The starting design is a 92-residue minibinder that lays a β-sheet across a helix of its target, a blue light sensor protein from Sphingopyxis, and rests its own first helix against the target's C-terminus. All structures and binding outcomes here are computed by a model, not measured.

Target sequence: MLISTLYVSRSRIEPTRATAAIADLVEVSIANNLRRDITGALLFTGAHFAQILEGREDVITALMKSIGRDERHDQLTVINQAPLKERIFHDWALAYNGPSLFIARHVARVLASPPGVDKQRTARWLTDTMLELMTV

Starting design: MIPFEDLAKNAQKVILKRIRLNGVSKVKSIDPFLREFEGRYFLKTVIVGIPDDDDDDDEEEEFFFYLPVVITKNGNVHLRSNFFRDDDDDDQ

The binder's first two strands cover target E27, I30 and L34. Its third strand runs from target L101 to W92, making a backbone hydrogen bond with target G98. Residues belong to the binder unless marked as the target's. Each variant is built on and compared with the incumbent, the best design so far.

R40A+L67A shortens a second-strand arginine lying on target L34 and a third-strand leucine grazing target W92. The pair is predicted to render the binder less sticky. Both alanines make only faint contact, the binder shifts, and F37 and E38 lose some packing on the target helix. Either larger side chain may help seat the sheet.

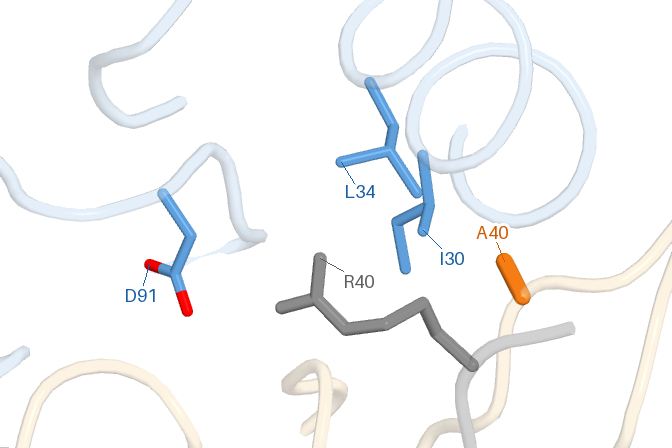
R40A beside target I30, L34 and D91, with the old side chain gray, the new one orange and target residues blue. Throughout, dashed lines are the polar contacts of just the one model drawn; the text follows the consensus of the predictions, so the two can differ.

R35D+F64Y alters a first-strand salt bridge to target E27 and the third-strand residue that covers target T19, I22, A23 and Y96 and bonds to target G98. Given these edits, the binder is expected to bind far worse. No reliable complex emerges. Repulsion between D35 and target E27 is plausible, though the tyrosine may contribute.

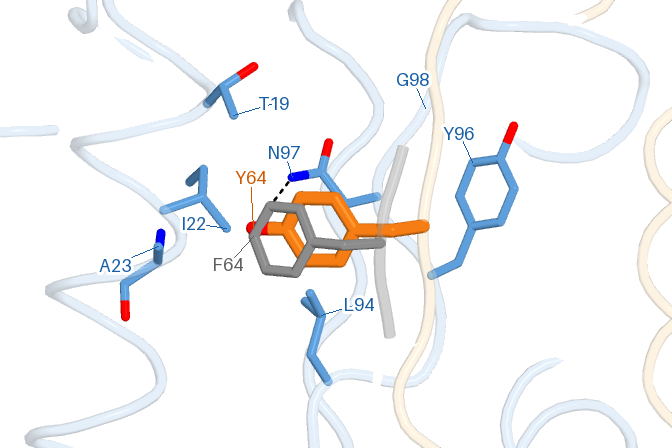
F64Y among target T19, I22, A23 and Y96.

F37I+E61D changes a first-strand ring on target E27, I30 and A31 and a third-strand glutamate brushing target L101. Predicted recognition of the target is better, and this variant becomes the incumbent. I37 keeps the same partners, while D61 hydrogen-bonds to target S100 and the backbone of target L101. The shorter acid may fit this helix start, although neither edit is tested alone.

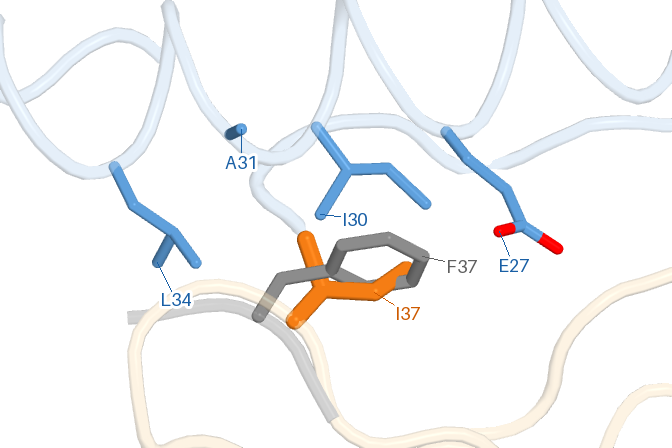
F37I against target E27, I30 and A31.

F42W+L67V enlarges a second-strand ring on target I30 and trims the leucine near target W92. The edits are expected to make the binder less sticky. W42 also reaches target D91, V67 has no lasting contact, and N22 loses its hydrogen bond to target N97 as the binder moves. The indole may be too bulky for the earlier arrangement.

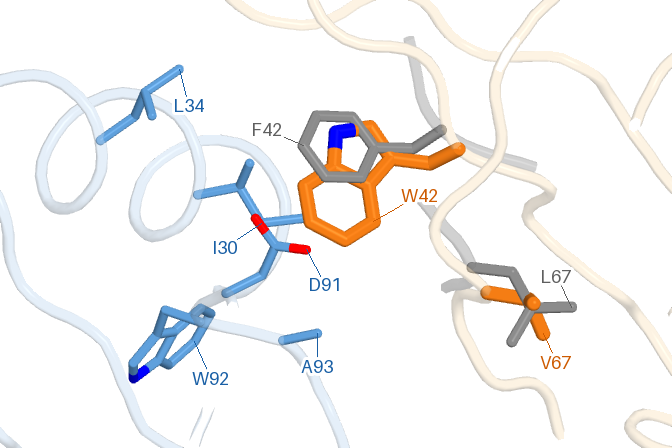
F42W+L67V near target I30, D91 and W92.

R35K+F63Q replaces the arginine paired with target E27 and a third-strand ring on target S100. With both edits, the binder is predicted to bind far worse. K35 retains the salt bridge, but Q63 only skims target Y96 to P99, and the displaced binder loses its backbone bond to target G98. Lost ring packing is a possible cause.

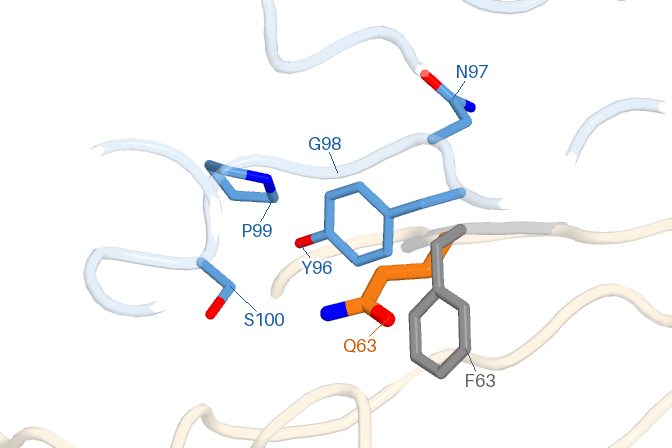
F63Q alongside target Y96 through S100.

K17W+P68F puts large aromatics at a helix position on target V136 and a third-strand position on target W92. Computed recognition is far poorer. The model cannot place the binder with confidence, so crowding at either site is only a conjecture.

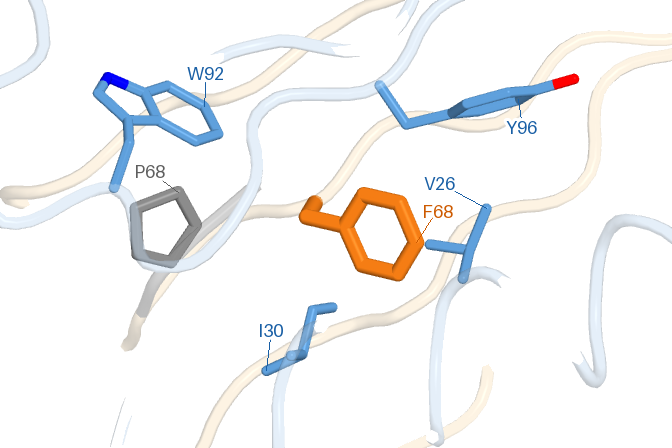
P68F overlaid on the incumbent's pose, near target V26, I30, W92 and Y96.

E38V+R80Y edits two loops: E38 touches target A31 and L34 and forms a salt bridge with target R35, whereas R80 has no regular partner. The pair is predicted to render the binder far less sticky. No dependable pose is found, perhaps in part because valine cannot sustain the charge pair.

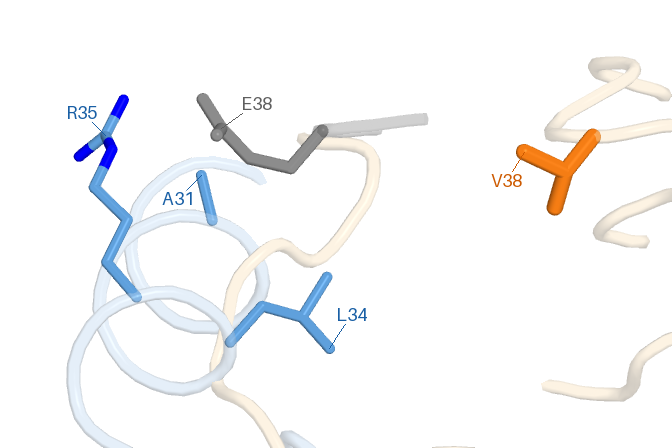
E38V overlaid on the incumbent's pose, near target A31, L34 and R35.

F63R+F64V removes adjacent rings, one on target S100 and the other on target T19, I22, A23 and Y96. So edited, the binder is expected to bind about as well, and the incumbent stays. In a shifted pose, R63 hydrogen-bonds to target N97 and the backbone of target G98, and V64 touches target I22 and A23. The new bonds may offset packing lost at target L133 and M134.

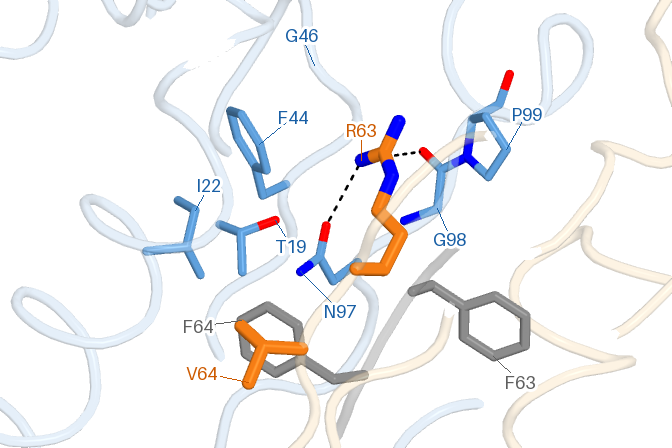
F63R+F64V with target T19, I22, N97, G98 and P99.

Y66R+L67I replaces a third-strand tyrosine that lies on target V26, E27 and I30 and hydrogen-bonds to that glutamate, along with the leucine near target W92. Predicted recognition is far poorer, with no convincing placement of the binder. Arginine could pair with an acid, but probably substitutes badly for a ring on this partly nonpolar surface.

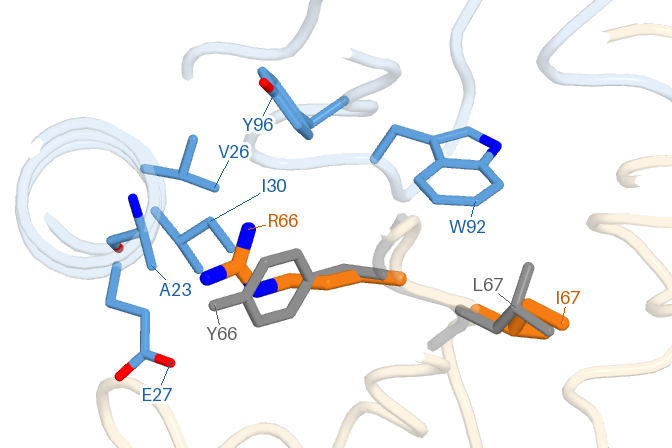
Y66R+L67I overlaid on the incumbent's pose, near target V26, E27, I30 and W92.

F42Y+K44R modifies the ring on target I30 and a second-strand lysine that scarcely reaches target A23 and E27. The edits are predicted to make the binder stickier, and both are carried forward. Y42 stays on target I30 and R44 forms a salt bridge with target E27, while R18 and N82 gain hydrogen bonds to target N97 and D91, respectively. Arginine's reach may help, but its share cannot be separated from the tyrosine's.

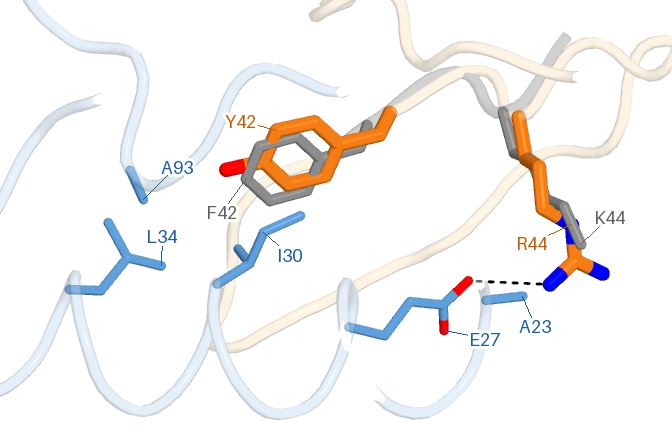
F42Y+K44R facing target A23, E27 and I30.

R18F+E38K removes a helix arginine bonded to target N97 and the backbone of target L133 and M134, and reverses the charge facing target R35. A binder given this pair is expected to bind far worse. F18 rests on target A95 and L133, K38 keeps only target A31, and the binder slips from its bond to target G98. Both edits may hurt, since phenylalanine's ring cannot replace those hydrogen bonds and lysine repels arginine.

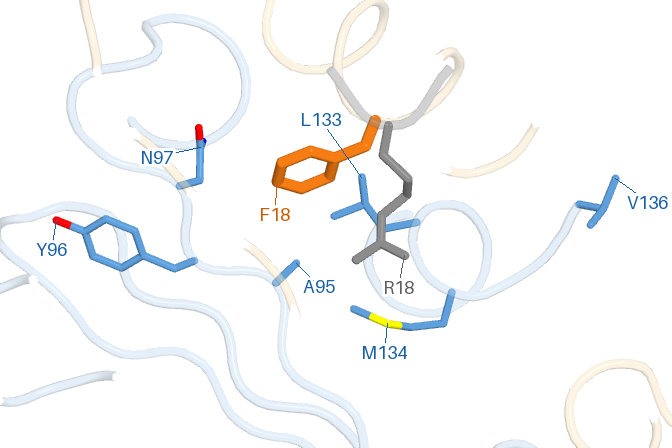
R18F near target A95, N97, L133 and M134.

F63H+R80Y changes the ring now on target G98 and P99 and the unengaged loop arginine. Modelled recognition is far poorer. H63 retains only target P99, and although Y80 finds target H90 and D91, the binder moves and R18 loses bonds to target N97 and M134. The smaller, more polar histidine may support the strand less well.

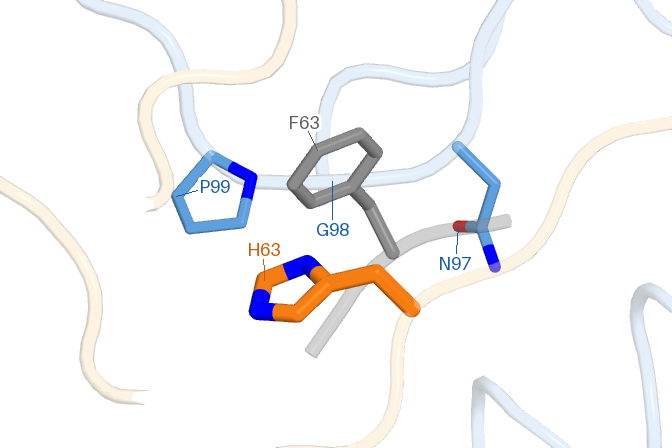
F63H beside target N97, G98 and P99.

F63H+Y66F combines the same edit over target G98 and P99 with removal of the hydroxyl that bonds to target E27. The combination is expected to leave the binder far less sticky. The pose changes, H63 makes only glancing contact, and F66 keeps target V26 and E27 without the hydrogen bond. Histidine's recurrence casts suspicion on it without clearing Y66F.

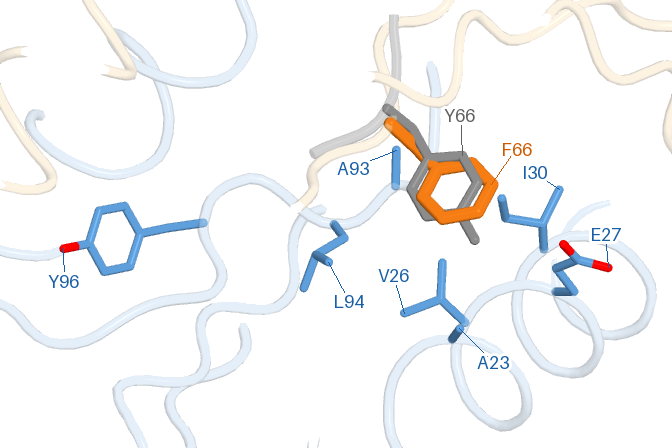
Y66F with target V26, E27 and Y96.

R18Y+Y42F exchanges the arginine linking target N97 to the target's C-terminus and restores phenylalanine over target I30. With these edits, the binder is predicted to bind worse. Y18 still bonds to the backbone of target L133 and M134 but misses target N97 and V136. F42 touches target I30 and L34, while N82, F83 and F84 lose contacts with target D91 and W92. Tyrosine seems to replace arginine only in part, and the reversion may also cost something.

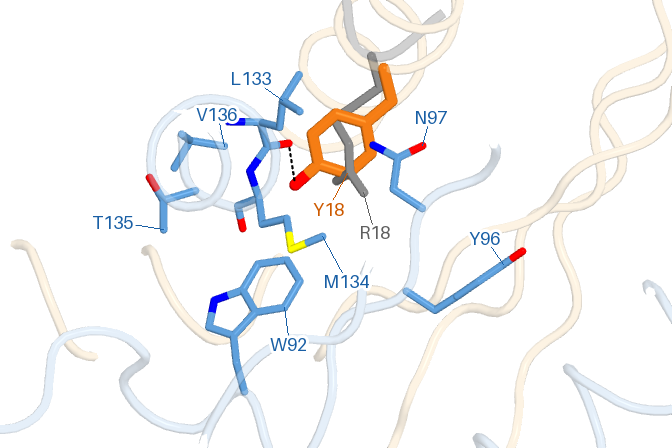
R18Y near target N97, L133, M134 and V136.

F63D+F84M replaces the ring on target G98 and P99 and a loop ring on target W92 and V136. Predicted recognition is far poorer. No trustworthy complex is available to explain this, but a short acid seems ill suited to packing against proline.

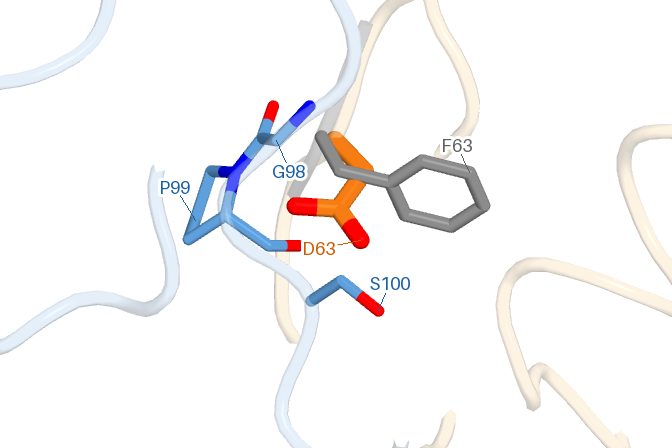
F63D overlaid on the incumbent's pose, beside target G98, P99 and S100.

Y42F+F64E removes the hydroxyl from the ring on target I30 and puts an acid where F64 covers target T19, I22, A23 and Y96. The pair is computed to render the binder far less sticky. F42 touches target I30 and A93, E64 pairs its backbone with target N97 instead of G98, and R44 loses its salt bridge. A charge on this largely nonpolar patch may push the strand out of register.

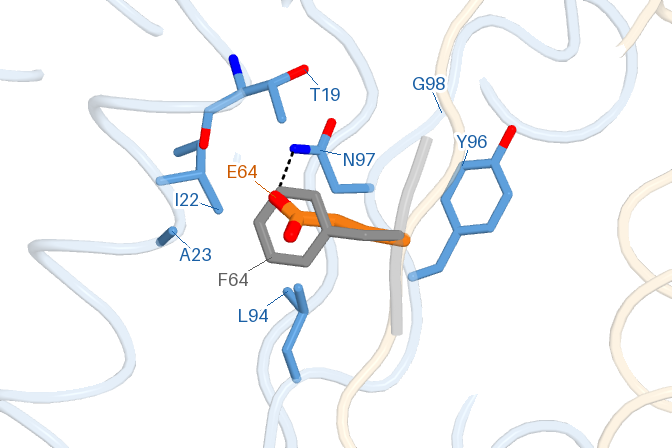
F64E among target I22, L94, N97 and G98.

E62R+F64Q reverses a third-strand charge at the fringe of target T19 and P99 and substitutes an amide for the ring on target T19, I22, A23 and Y96. Given these edits, the binder is predicted to bind better, and the variant becomes the incumbent. R62 remains peripheral, while Q64 hydrogen-bonds to the backbone of target T19 and preserves the pairing with target G98. R44 trades its salt bridge for packing on target A23. A neutral hydrogen bond may compensate for the ring, though E62R could also contribute.

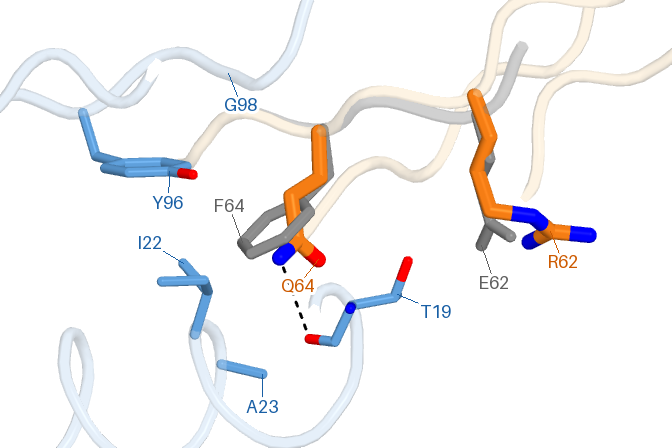
E62R+F64Q with target T19, I22, A23 and G98.

The best design overall carries F37I+F42Y+K44R+E61D+E62R+F64Q. It has a confidently modelled interface and is predicted to bind far better than the starting design.

Final design: MIPFEDLAKNAQKVILKRIRLNGVSKVKSIDPFLREIEGRYYLRTVIVGIPDDDDDDDEEDRFQFYLPVVITKNGNVHLRSNFFRDDDDDDQ

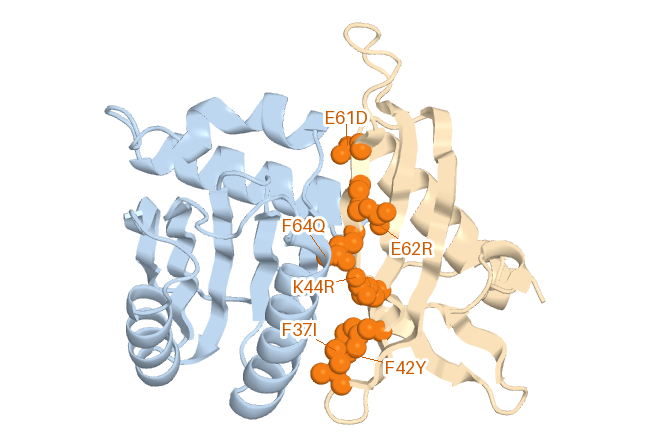
The final complex, with the target pale blue, the binder pale orange and side chains that differ from the start as orange spheres.

The predictions favor a binder that engages three regions together, though paired edits make each positional preference an inference. On the target helix spanning E27 to R35, they favor packing from I37, Y42 and Y66, arginines at binder positions 35 and 44 near target E27, and an acid at 38 opposite target R35. Along target G98 to L101, they favor a short acid at 61, phenylalanine at 63, and a neutral residue at 64 that maintains backbone pairing, best seen as glutamine alongside R62. Around the target's C-terminus and its W92, they favor the hydrogen bonds of R18, with K17, P68 and F84 retained for packing.

The changes to avoid are those seen in variants predicted to bind worse: charge reversal at 35 or 38, acids at 63 or 64, histidine or glutamine at 63, aromatics at 18, replacement of Y66, and much bulkier side chains at 42 or 68. New contacts that come with a shift of the whole binder at best break even in these predictions.